Researcher: The target is a bacterial GPW/gp25 family protein, with this sequence: MYSLVERDTVKSILQNIRLILTTVQGSDIHRPDFGSRLYLFIDKPLNAITIGRIKVEIKDAILKWEQRVEIEDIALKKDYINAKLNIQMKLRIKETEEVINTQLWL

The starting design is a 79-residue minibinder: MTEEQRLIILTAAQGAYEFGNEDEDQLEFDEEDIEAEETVEFMGEFLNYLKKRGADKKKLKRFEKIYKKMKKQAERKKQ

In silico complex, binder last:
Amino acid sequence: MYSLVERDTVKSILQNIRLILTTVQGSDIHRPDFGSRLYLFIDKPLNAITIGRIKVEIKDAILKWEQRVEIEDIALKKDYINAKLNIQMKLRIKETEEVINTQLWL
Amino acid sequence: MTEEQRLIILTAAQGAYEFGNEDEDQLEFDEEDIEAEETVEFMGEFLNYLKKRGADKKKLKRFEKIYKKMKKQAERKKQ
């Protein structure tokens, strides 16, 4: 039998992570602590302090709301022309031990 | 340094320890960053703490490389 359930699970995890990181913590009145505080860093230049803070915020938000993964690595890049942050993540799915690489722009 | 500033630097140090990449631009200080020396001092104390607690050796070595690079940058800014 093909592994359609596994692909649906990976898509579900990635969609949830995107929702967690793009949702402003406090904006969901039914779940006031859902989301992330990444909005605090959007207008800040990337320097040693800010990069470290962003990586911890990403880890804390994902581990709180998407417990099916562990985070193996996080890398950041800034697009200064468009004022956007690229977040690259290497994730390990706990159930299957599959490692996936994903990225998103904020 | 205030308690809030120490928490900010601690959080940054944790991020560098867990997911640091010595080749990223994250190792640069802003020209007007007057906290560079205090940040480096804190990072050194954090490094010593990690060594005493028996932290993961791979992450510890990576963090130490990042720390040394930050220290070198901060020394150049004093000139």

Where does it sit?

Modeller: Against a target helix carrying Ala48, Ile49, Ile51 and the basic Arg53, Lys55 and Lys59, along with the preceding loop and strand residues Ile71 to Lys77. All structures and binding changes here are computed predictions, unconfirmed by measurement.

Researcher: Each round is compared with the working design, the best so far. Estimate whether the binder mutations N21Y, E24L and Q26H improve, impair or maintain binding.

Modeller: They likely impair it severely. In the binder's loop, Asn21 grazes target Lys55, Glu24 forms a salt bridge with it, and Gln26 lies against target Ile51. The variant has no reliable pose, and no single mutation can be blamed.

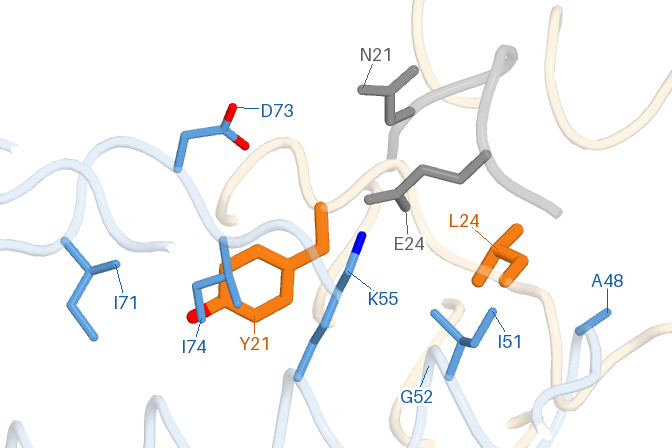
E24L and N21Y overlaid on the earlier pose near target Ile51 and Lys55, with old side chains gray, new ones orange and target residues blue. Here and below, any dashes link polar atoms that lie close in one sampled model; the text counts only contacts that most of the models share.

Researcher: How would you characterise the impact of D30E, E35S and T39Q on the bound state?

Modeller: It is predicted to be destabilised. Binder Asp30 hydrogen-bonds to target Asn47 and binder Thr39 touches target Ile49, while binder Glu35 has no steady partner. Longer side chains at 30 and 39 may fit poorly, but the new pose is uncertain.

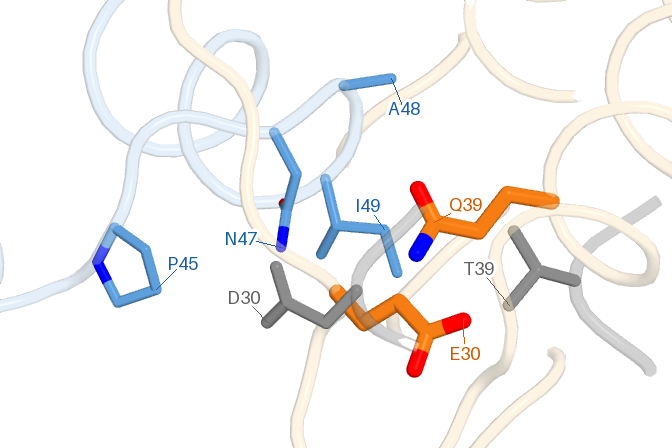
D30E and T39Q near target Asn47 and Ile49.

Researcher: Would E18L strengthen the binder's grip?

Modeller: No, predicted binding stays roughly where it was. Leucine, in the binder's first helix, keeps glutamate's contact with target Lys59 but loses the salt bridge, suggesting that the charge pair is dispensable. The working design keeps Glu18.

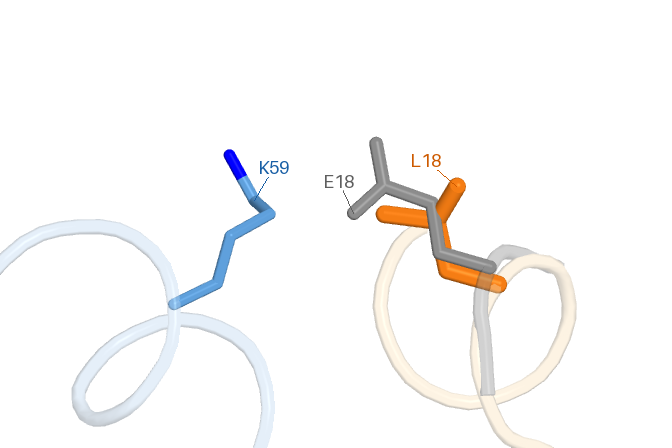
E18L beside target Lys59.

Researcher: Comment on whether E18K, F19M and E24Q favour or disfavour binding.

Modeller: They strongly disfavour it in the prediction, leaving no dependable pose. They remove the acids paired with target Lys59 and Lys55, and the aromatic ring lying between the target's helix and strand. Any of these losses could contribute.

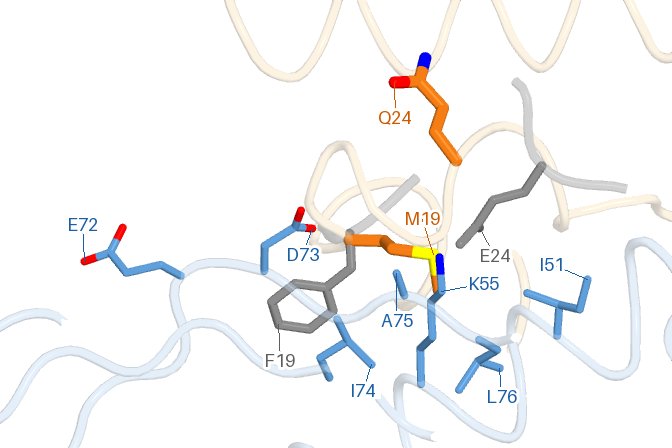
F19M and E24Q overlaid on the earlier pose near target Lys55, Ile74 and Leu76.

Researcher: Estimate what F19L alone does to binding.

Modeller: It likely impairs it severely. Phe19, in the binder's loop, nestles against target Lys55, Lys59, Ile71, Asp73 and Ile74. The leucine variant cannot be placed reliably, so being hydrophobic seems insufficient: this surface probably needs the broad, flat ring.

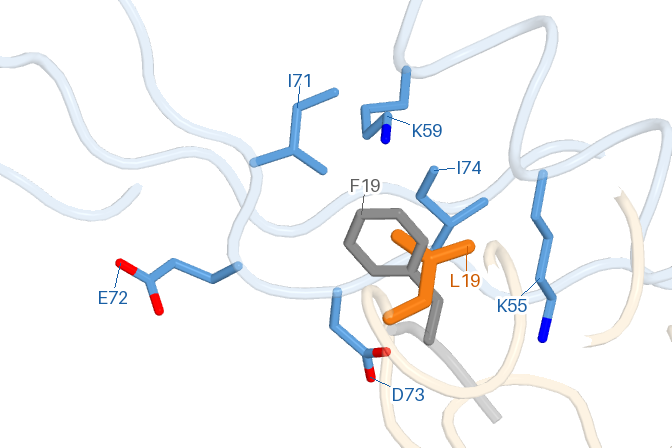
F19L overlaid on the earlier pose among target Lys55, Lys59, Ile71 and Ile74.

Researcher: How do E24Y, Q26I and E28I affect the bound state?

Modeller: The modelled complex is greatly destabilised, with no clear pose. Binder Glu24 pairs with target Lys55, while binder Gln26 and Glu28 lie by target Ala48. Losing that salt bridge or adding branched side chains could upset the loop.

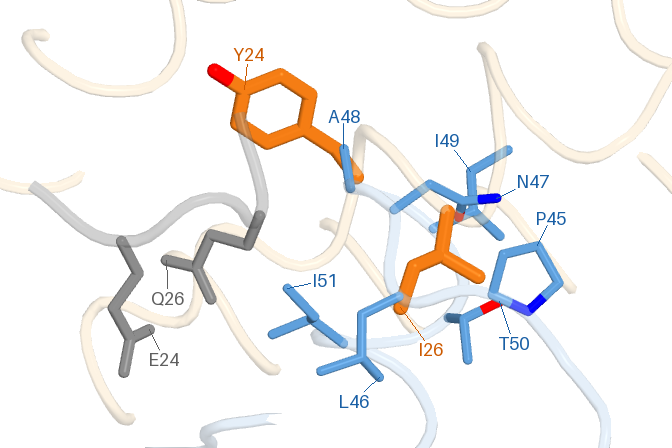
E24Y and Q26I overlaid on the earlier pose near target Ala48 and Ile51.

Researcher: Would G20R strengthen the grip?

Modeller: No, it is predicted to weaken it sharply. Binder Gly20 only brushes target Lys55, and the variant's pose is unresolved, so contacts explain little. The loop may need glycine's flexibility or lack room for arginine.

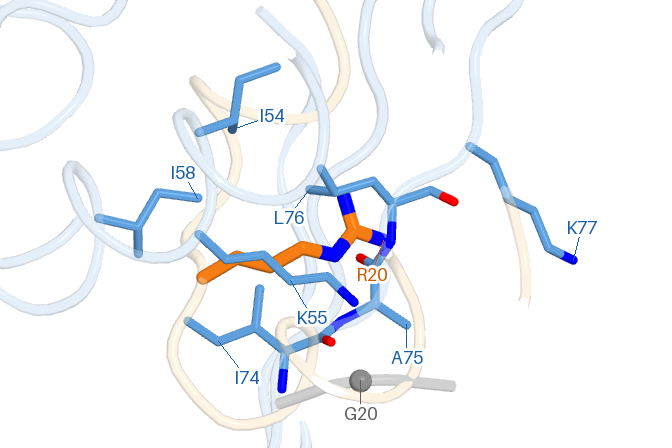
G20R overlaid on the earlier pose near target Lys55, Ile74 and Leu76.

Researcher: Does Q26M favour or disfavour binding?

Modeller: It favours predicted binding and enters the working design. The backbone hydrogen bond to target Ala48 goes, but methionine rests against target Ala48 and Ile51, a nonpolar patch that plausibly suits it. Binder Leu27 also gains contacts with target Pro45 and Leu46, and binder Phe29 with target Ile49.

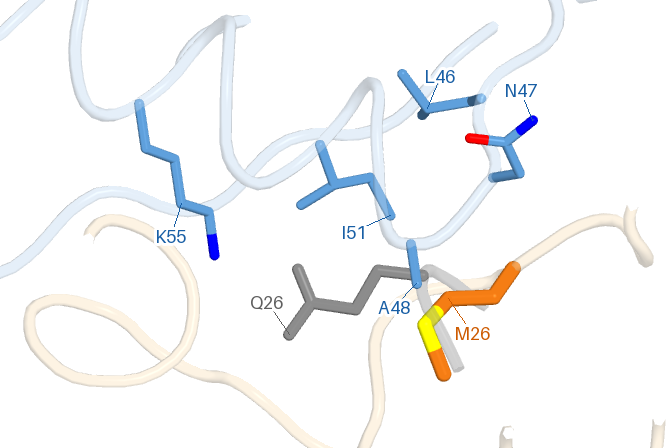
Q26M beside target Ala48 and Ile51.

Researcher: Estimate whether M26E improves, impairs or maintains binding.

Modeller: It likely impairs it. Glutamate finds no steady partner where methionine covers target Ala48 and Ile51, and binder Phe29 and Thr39 lose touch with target Ile49. A charge is probably costly to bury here, so binder Met26 stays.

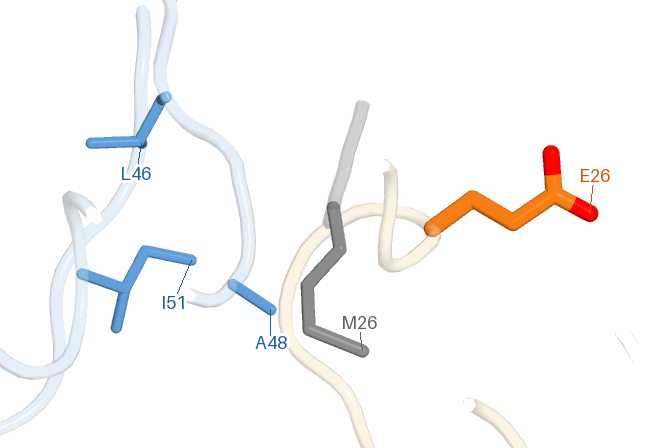
M26E near target Leu46, Ala48 and Ile51.

Researcher: How would you characterise the impact of A16L?

Modeller: The bound state is predicted to be greatly stabilised, and the mutation is kept. Alanine, in the binder's first helix, scarcely reaches target Gly52, whereas leucine meets target Ala48, Ile51 and Gly52. It probably fills the space left by the target's small alanine and glycine.

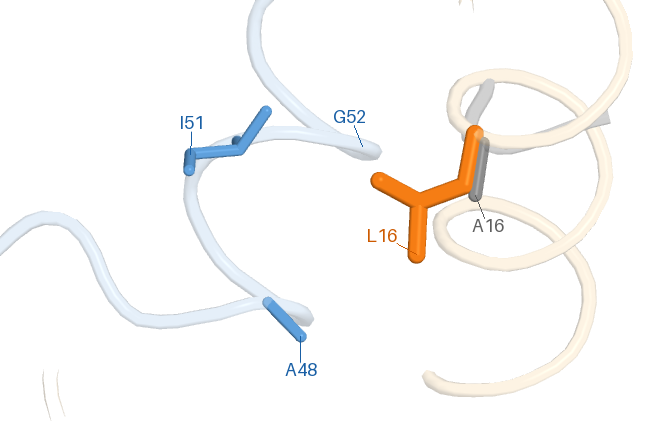
A16L beside target Ala48, Ile51 and Gly52.

Researcher: With binder Leu16 in place, would M26E strengthen the grip?

Modeller: No, the predicted grip weakens again. Methionine touches target Asn47, Ala48 and Ile51, while glutamate merely grazes target Leu46. Neighbouring binder Leu27 also loses its contacts with target Pro45 and Leu46.

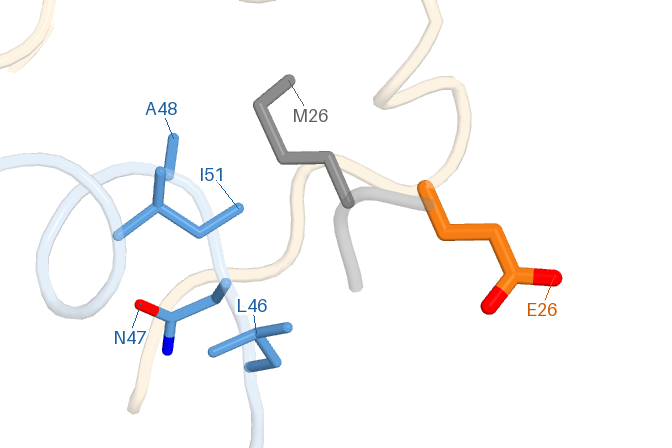
M26E near target Leu46, Asn47, Ala48 and Ile51.

Researcher: Comment on whether I8V, A12R and D25W favour binding.

Modeller: They are predicted to disfavour it strongly. Binder Ile8 leans on target Arg53, binder Ala12 on target Ile49 and Gly52, and binder Asp25 skims target Leu46 and Ile51. Arginine might crowd the facing helices, but the variant has no trustworthy pose and the effects cannot be separated.

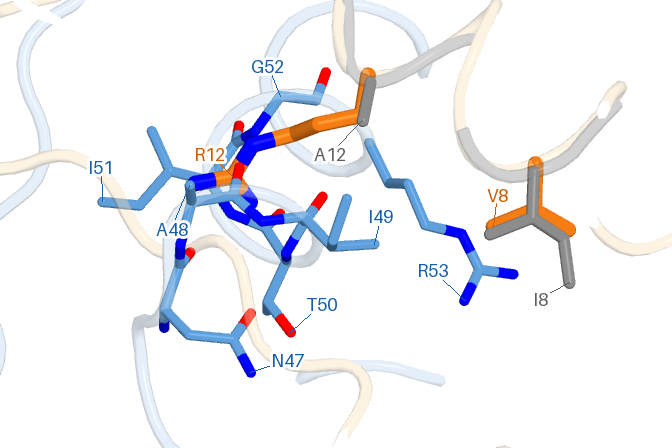
A12R and I8V overlaid on the earlier pose near target Ile49, Gly52 and Arg53.

Researcher: Estimate the effect of I9L on binding.

Modeller: It likely maintains it. Ile9, in the binder's first helix, has no steady target contact. Leucine reaches target Ile49, but other contacts lapse, including binder Phe29's with that same residue, perhaps cancelling the gain. The working design is unchanged.

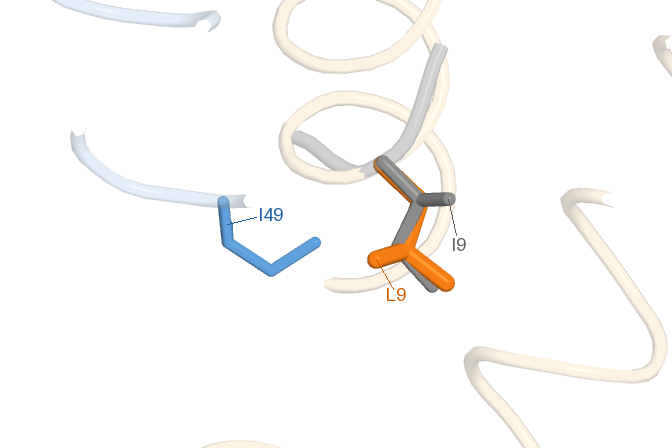
I9L beside target Ile49.

Researcher: What does A12S do to the bound state?

Modeller: Its computed stability is essentially unaltered. Serine keeps alanine's contacts with target Ile49 and Gly52 and adds hydrogen bonds to the backbone of target Ala48 and Ile49. These may only repay the cost of taking its hydroxyl out of water. Alanine stays.

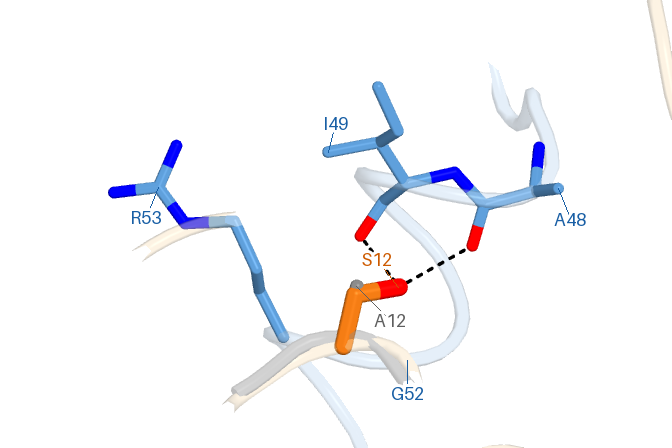
A12S beside target Ala48, Ile49 and Gly52.

Researcher: Would M43I strengthen the grip?

Modeller: No, the modelled grip is much weaker, with no settled pose. Met43, in the binder's second helix, hardly touches target Ile49, so direct contacts do not explain this. A branched side chain might disturb the binder's own packing.

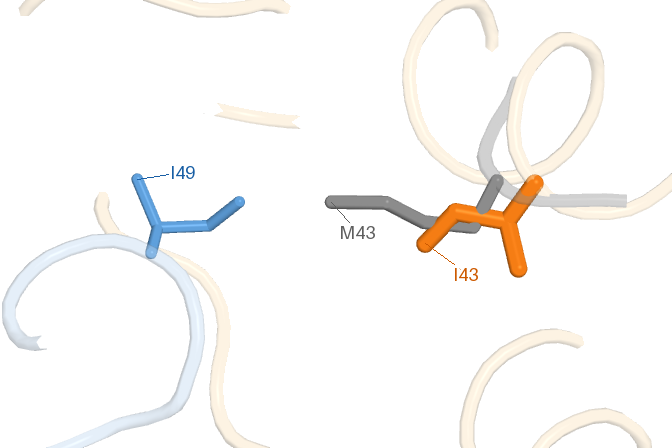
M43I near target Ile49.

Researcher: Do I9L, E22I and M26Q together favour or disfavour binding?

Modeller: They favour predicted binding, and all are carried forward. In the binder's loop, Ile22 covers target Ala48 and Ile51, where glutamate had no steady contact. Restored binder Gln26 touches target Ile51 and hydrogen-bonds to the backbone of target Ala48 and Leu76, while binder Leu9 just brushes target Ile49. The loop gains other backbone hydrogen bonds, though binder Glu24 loses its salt bridge. No one mutation can take the credit.

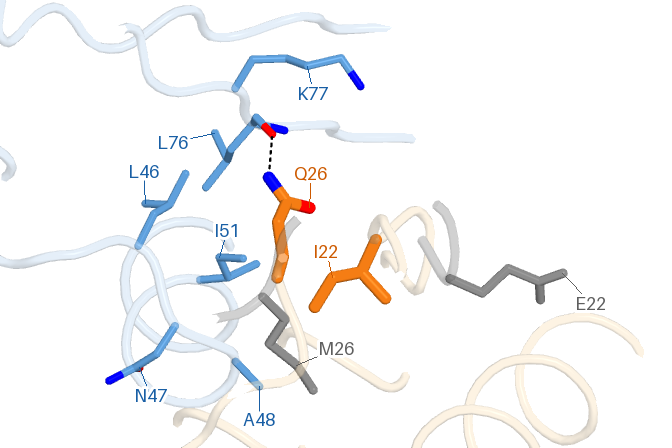
M26Q and E22I near target Ala48, Ile51 and Leu76.

Researcher: Estimate whether T11I, E28N and T39I improve, impair or maintain binding.

Modeller: They likely maintain it, and are not kept. Each new binder residue behaves like the old one: Ile11 lies against target Arg53 and Val56, Asn28 keeps a backbone hydrogen bond to target Ala48, and Ile39 grazes target Ile49.

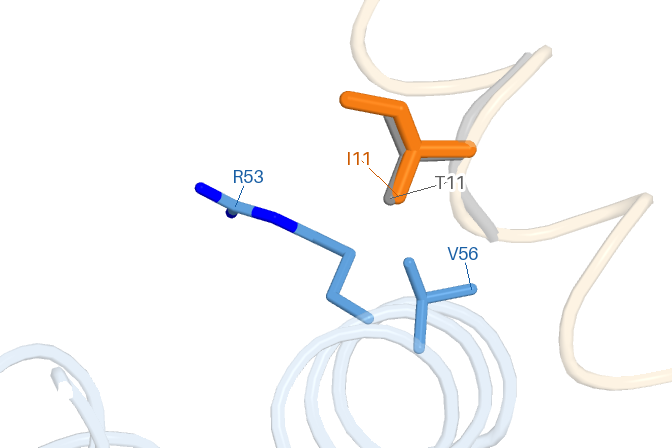
T11I beside target Arg53 and Val56.

Researcher: Which design ranks best overall?

Modeller: The one carrying I9L, A16L and E22I, which has a confidently modelled interface and far better predicted binding than the start: MTEEQRLILLTAAQGLYEFGNIDEDQLEFDEEDIEAEETVEFMGEFLNYLKKRGADKKKLKRFEKIYKKMKKQAERKKQ

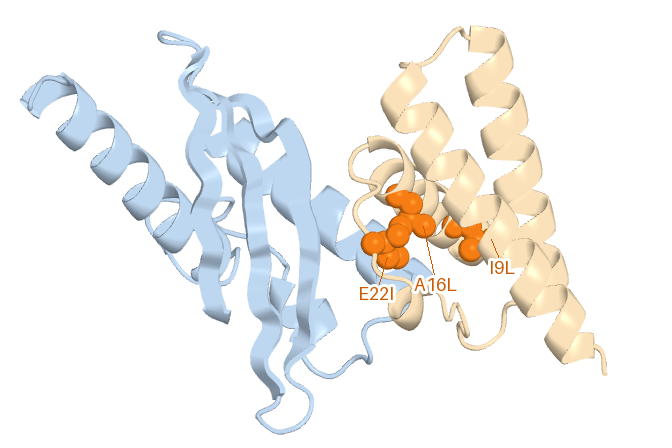
The final complex, with the target pale blue, the binder pale orange and side chains that differ from the start as orange spheres.

Researcher: What does this target want from a binder?

Modeller: The predictions favour phenylalanine at binder position 19, between the target's helix and strand, and hydrophobic cover around target Ala48, Ile51 and Gly52. That cover comes from binder Leu16 and Ile22, with the clearer evidence for leucine. Binder position 26 takes methionine or glutamine, depending on its neighbours, and the loop's backbone hydrogen-bonds to target Asn47, Ala48 and Lys55.

Along the binder's first helix, Ile8 and either threonine or isoleucine at 11 meet target Arg53, small residues suit position 12, and the salt bridge at 18 appears optional. The predictions argue against leucine at binder position 19, glutamate at 26, arginine in place of Gly20 and isoleucine in place of Met43, even though those last two positions make little contact with the target.